Q: The target is a DUF1890 domain-containing protein from Methanocorpusculaceae.

Target sequence: MGEVLILIGCPQIPVQSPLVLYIADFLQDAGHHPIVAANPSAKQLIKTSDPKSHYVSEYKDVEKAIGELADGTIEYPLIISLIHNDAGLTYTATTSAVAPKALLVSVLFGEHAYDLAEEIEYPTEKVVAPVTHNTRPLLIKLDEVLEWAVLKI

Starting minibinder: SRQRPIRKEFREILVPIFLQKFEVQKMRKEGTVTMKDVEDFLDFGRKNLGLALEYRRQGPPVYSAPALELVEDMIRVSREIISLAHQARKEIN

The two are predicted to dock like this:
Amino acid sequence: MGEVLILIGCPQIPVQSPLVLYIADFLQDAGHHPIVAANPSAKQLIKTSDPKSHYVSEYKDVEKAIGELADGTIEYPLIISLIHNDAGLTYTATTSAVAPKALLVSVLFGEHAYDLAEEIEYPTEKVVAPVTHNTRPLLIKLDEVLEWAVLKI
Amino acid sequence: SRQRPIRKEFREILVPIFLQKFEVQKMRKEGTVTMKDVEDFLDFGRKNLGLALEYRRQGPPVYSAPALELVEDMIRVSREIISLAHQARKEIN
């Protein structure tokens, strides 16, 4: 059992919250503890959908979580980053640089998902679909990558 | 589009700014900050703040809204570095 960090962006794209809950559920079923790094708005939106904290019981501020990686306070064997804009690319690039030993999975979604994925220059596994509301186009690819990732760690 | 290379360039500027913020925080936690380090942090923060303020001054239509959002992050984090450096100075001796 290990801790897995899920980095998320602002809640601008509706599919993000259900994706977070799906990933958290998968990780718990695999015997891991999910920790969600989110800004306050994204956190509150997830908590609205998970009011009893069945899926996510532990949250951190995004930049605090990255800082803790940078100063060695904590290490994660797996980091899953949800990316829908330039800020997400920036946070994930920074995370890759300060936590080079972690297995990194980048989940790219939203209208510009393919463009964002093309611009990634750090080593990462990628799950890419230009969806804004519906998780289903992502789920087959996501399941395969998540199964691989938890076996690798 | 022409804006994608600009946003890529701005992300390449912003990542090192974040890395410097986290390095200052780490060194403060470890108690290893010297006066030379403070000077270096201030130089870095002030240089990047000046650059970012110039990008913001040029503004639209030179830079798109997404590009200017990156510029706002550059400004914010550069100011944080400067503030952290001032705090680190107070902690020496």

A: Every structure and binding outcome here is a computational prediction, not an assay result.

Q: Should the binder swaps R4F, K8E, R11Y and K29R, made together, be avoided?

A: Yes, predicted binding drops sharply, and the mutant finds no reliable pose. In the starting binder, first-helix residues R4, K8 and R11 form salt bridges with the target's acidic D86, D115, E118, E119 and E121, while K29 pairs with D71. Removing or reversing positive charge there plausibly hurts, though no single swap can be blamed.

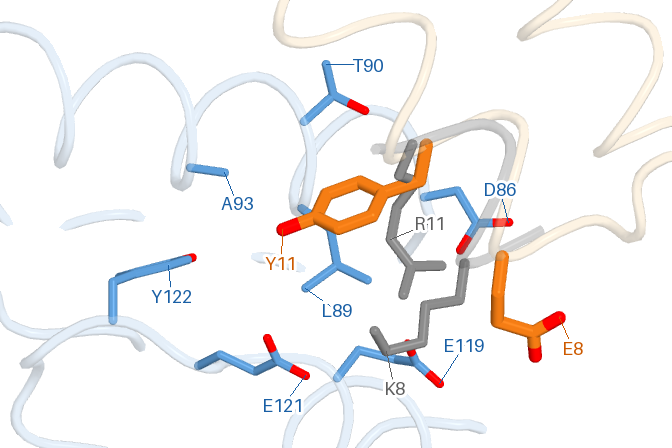
R11Y and K8E near target D86, E119 and E121, with old side chains gray, new ones orange and target residues blue. These views use one predicted model apiece and draw its polar contacts as dashes; the discussion ignores those that don't recur across predictions.

Q: After R4K, L19F and L70A, does the binder attach better?

A: No, it is predicted to attach far less well. L19 originally rests against target T94 and A97, and third-helix L70 against D86. Phenylalanine adds bulk and alanine removes it, but without a trustworthy pose the cause stays open.

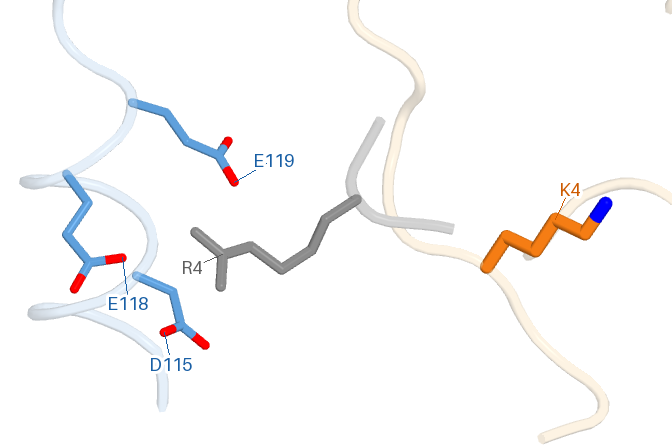
R4K overlaid on the starting pose, near target D115, E118 and E119.

Q: How does F18N alter recognition of the target?

A: Predicted recognition worsens greatly. F18, in the first helix, lies against target E63, T90 and Y91. Asparagine gives these up for contact and a hydrogen bond with T94, apparently a poor substitute for a broad aromatic surface.

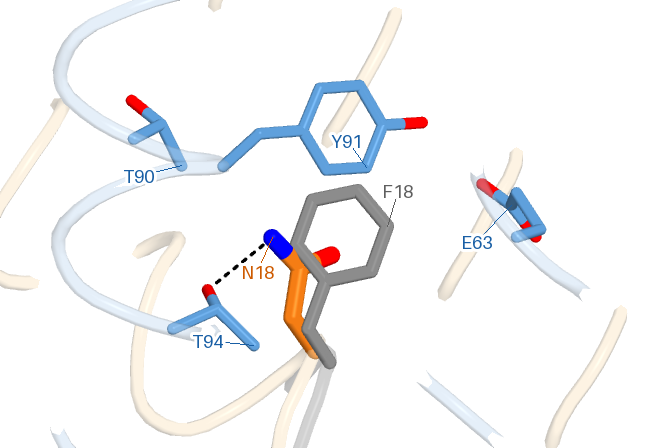
F18N among target E63, T90, Y91 and T94.

Q: True or false: R4H, R11L, K26E and R76E together cost the binder some binding.

A: True, much predicted binding is lost, with no dependable pose. R4 and R11 give up their positive charge, while glutamates replace K26, beside target D71, and third-helix R76, which pairs with E63. Acid facing acid probably contributes.

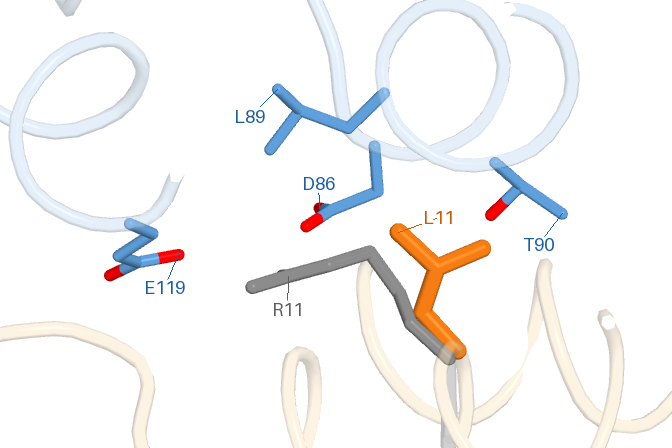
R11L overlaid on the starting pose, near target D86, L89 and E119.

Q: How do R7L, L14Q, F22W and K29S change affinity?

A: They are predicted to lower it greatly. L7 still touches target D86 but loses the salt bridge, and S29 lets go of D71 and T73. R4 also shifts from D115 and E118 to D86. New hydrogen bonds, from Q14 to T90 and W22 to the E63 backbone, seem not to compensate.

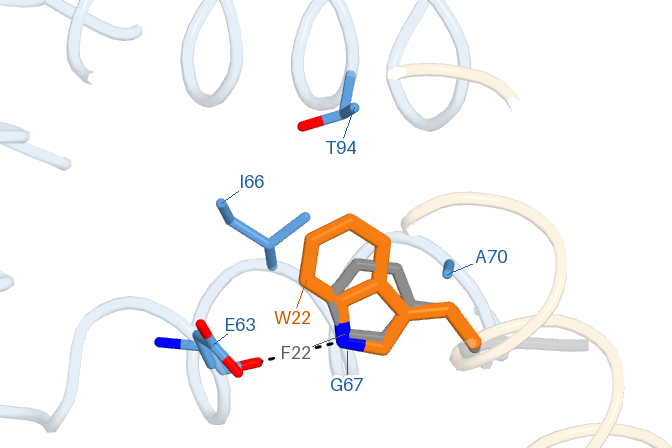
F22W against target E63, I66, G67, A70 and T94.

Q: Should R4K, P16Q and F18Y be avoided?

A: No, they boost predicted binding, and this mutant becomes the current lead. Y18 keeps the ring's contacts and adds a hydrogen bond to target E63. K4 touches E119 without arginine's salt bridges, R7 gains a bridge to E119, and L19 loosens from T94 and A97. Position 16 has no steady target contact, though replacing proline may steady the first helix.

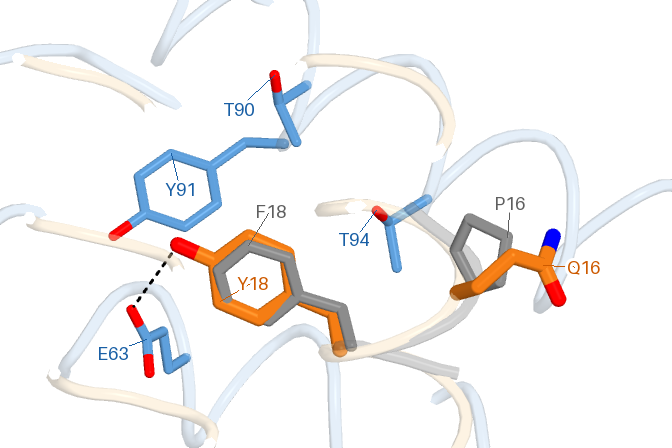
F18Y and P16Q, with target E63, T90, Y91 and T94.

Q: After reverting with Y18F, does the binder attach better?

A: No, predicted attachment is about as before, so Y18 stays. The hydrogen bond to target E63 disappears while the ring's contacts remain. The ring thus seems to matter more than the hydroxyl, and the previous gain may owe more to R4K or P16Q.

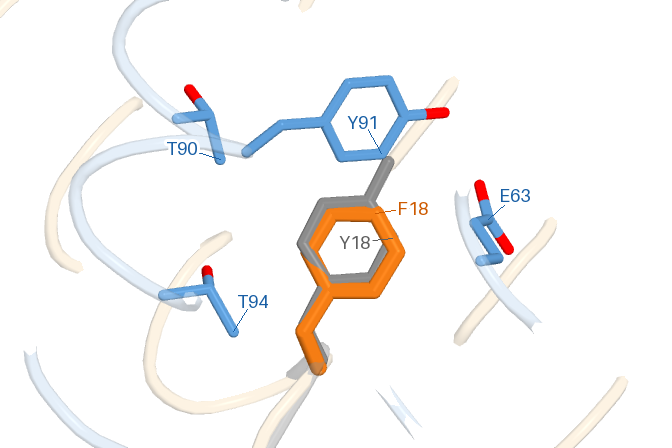
Y18F beside target E63, T90 and Y91.

Q: How does K21R alter recognition?

A: Predicted recognition worsens. First-helix K21 forms a salt bridge with target E63, whereas arginine makes no lasting contact. Farther away, K4 replaces R7 as the partner of E119. With charge unchanged, side-chain shape probably matters here.

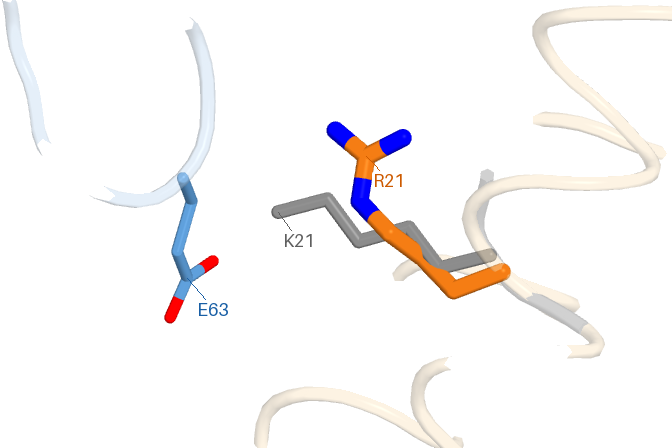
K21R near target E63.

Q: True or false: R46N costs the binder some binding.

A: False; it gains predicted binding, and N46 joins the current lead. Neither residue at this second-helix position holds on to the target, so contacts do not explain the gain.

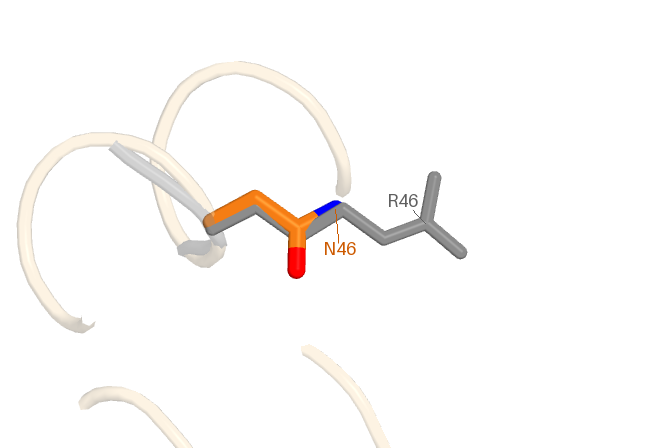
R46N, with no target residue close enough to show.

Q: How do R11Q, L14Y, L19F and K21R change affinity?

A: Expected affinity falls steeply, and no convincing pose emerges. Glutamine cannot keep R11's salt bridges to target D86 and E119, and K21R is already unfavorable alone. Larger rings at 14 and 19 might also crowd T90 and T94.

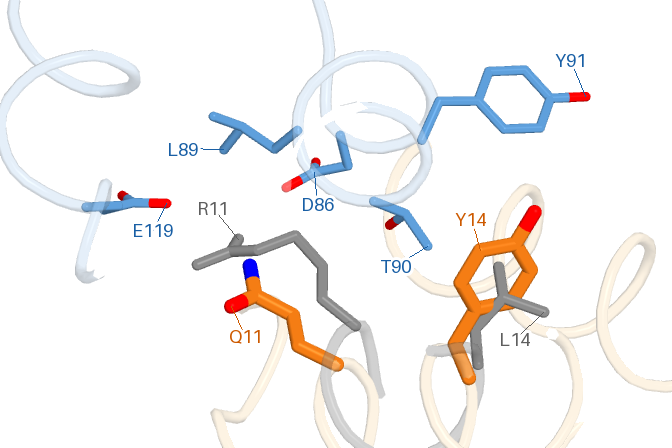
R11Q and L14Y overlaid on the lead's pose, near target D86, T90 and E119.

Q: Should R11Q, K29N and L70F be avoided?

A: Yes, modelled binding drops heavily. Q11 hydrogen-bonds to target T90 and the D86 backbone, and N29 to D71, in place of salt bridges. F70 still touches D86, but the K4–E118 and K8–E121 bridges vanish. Neutral amides seem weak replacements for charged partners, though these swaps are not separated.

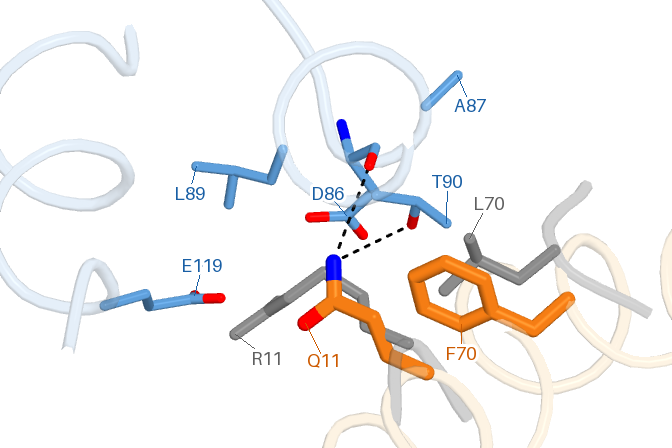
R11Q and L70F near target D86, T90 and E119.

Q: After R76T, does the binder attach better?

A: No, it is predicted to attach less well. R76 reaches from the third helix to pair with target E63. Short, uncharged threonine loses that contact, which likely explains the decline.

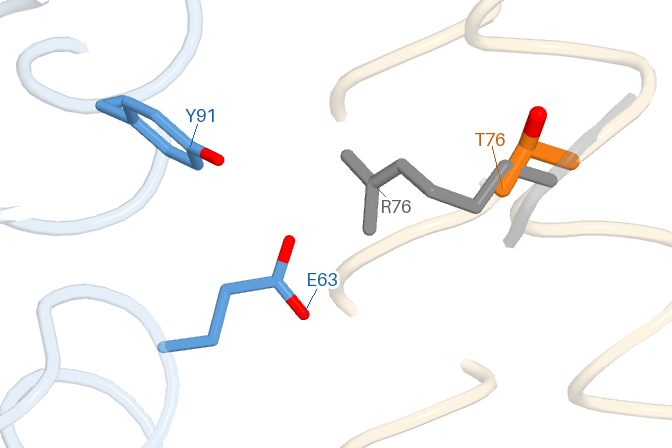
R76T near target E63 and Y91.

Q: How do Y18F, M35P, S78A and Q87E alter recognition?

A: Predicted recognition is essentially unchanged, and the current lead stays. F18 again keeps the ring against target E63, T90 and Y91 without the hydrogen bond. The other swaps, in the second and third helices, make no steady target contact before or after.

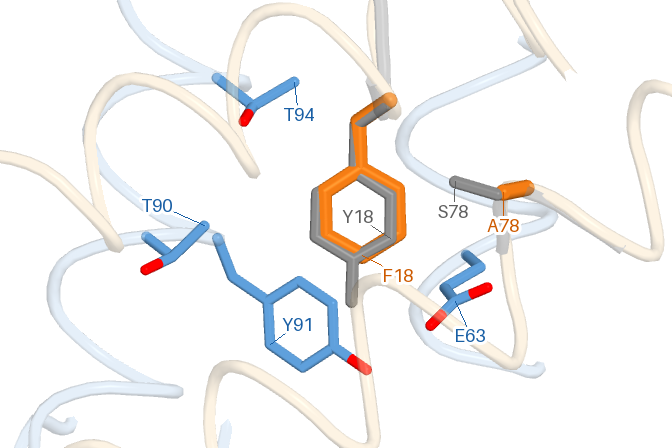
Y18F and S78A, with target E63, T90 and Y91.

Q: True or false: R11Y alone costs the binder some binding.

A: True, and the predicted loss is large. Tyrosine settles against target L89, T90 and A93 but abandons the salt bridges to D86 and E119. K8 picks up E119, while K4 loses E118. This acidic site appears to need charge more than extra packing.

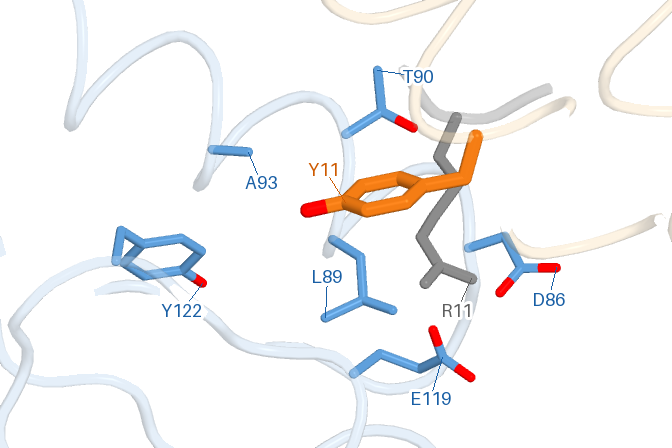
R11Y among target D86, L89, T90, A93 and E119.

Q: How does R76Q change affinity?

A: It lowers predicted affinity greatly. Like threonine, glutamine loses the salt bridge to target E63, reinforcing the case for positive charge here. The contacts do not reveal why the drop is larger.

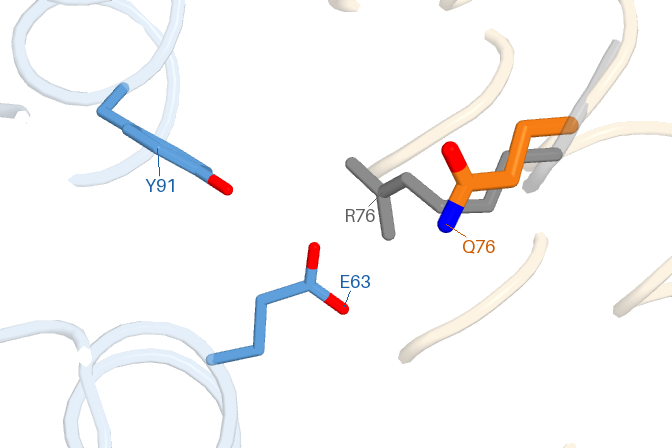
R76Q near target E63 and Y91.

Q: Should I13M, M35E, D73S and R79E be avoided?

A: No, predicted binding improves, and all four enter the current lead. They span the three helices, and none has a lasting target contact before or after. An effect on the binder's own fold is possible, but contacts cannot explain the gain or credit one swap.

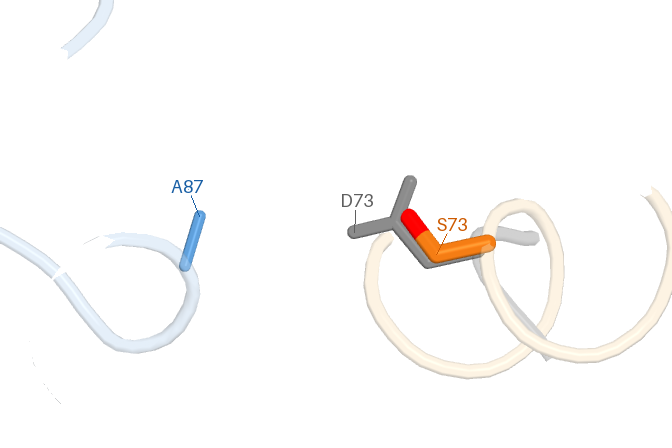
D73S near target A87.

Q: After L14M, K21Y and P66K, does the binder attach better?

A: No, modelled attachment is far weaker. M14 still meets target T90, and third-helix K66 only grazes D86 and H112. Y21 merely brushes E63, so the lost lysine salt bridge is a likely contributor, in line with K21R.

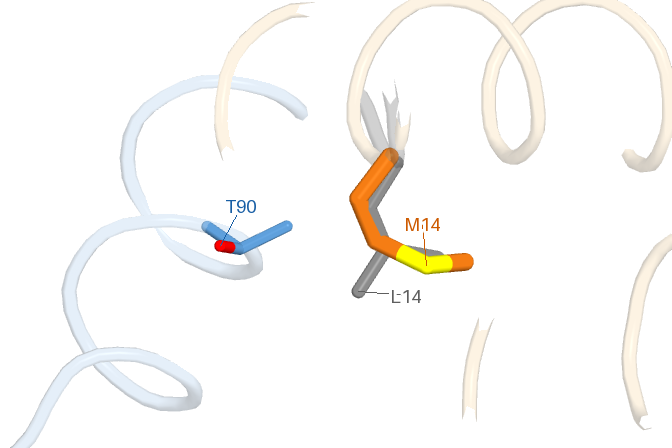
L14M beside target T90.

Q: Which design is best overall?

A: The current lead, carrying R4K, I13M, P16Q, F18Y, M35E, R46N, D73S and R79E. It is predicted to bind far better than the start, with a confidently modelled interface.

Final sequence: SRQKPIRKEFREMLVQIYLQKFEVQKMRKEGTVTEKDVEDFLDFGNKNLGLALEYRRQGPPVYSAPALELVESMIRVSEEIISLAHQARKEIN

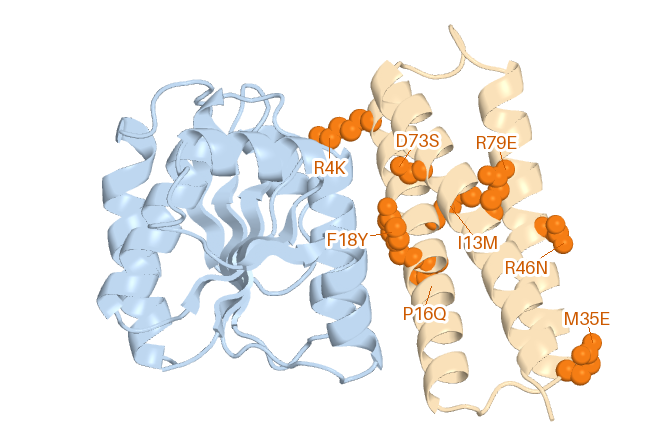
The final complex, with the target pale blue, the binder pale orange and side chains that differ from the start as orange spheres.

Q: What does this target want from a binder?

A: The predictions favor a helix with a hydrophobic middle flanked by positive charges. At one end, binder K4, R7, K8 and R11 meet target D86, E118, E119 and E121. At the other, K21 and third-helix R76 pair with E63, and K29 with D71. Between them, L14, V15, Y18, L19 and F22 cover the surface around target T90, Y91 and T94.

Single swaps give the firmest support for arginine at 11 and 76, lysine at 21, and either phenylalanine or tyrosine at 18. The predictions disfavor a small polar residue in place of that ring, and trading those salt bridges for neutral hydrogen bonds or extra packing. With that interface preserved, positions outside it can still improve predicted binding.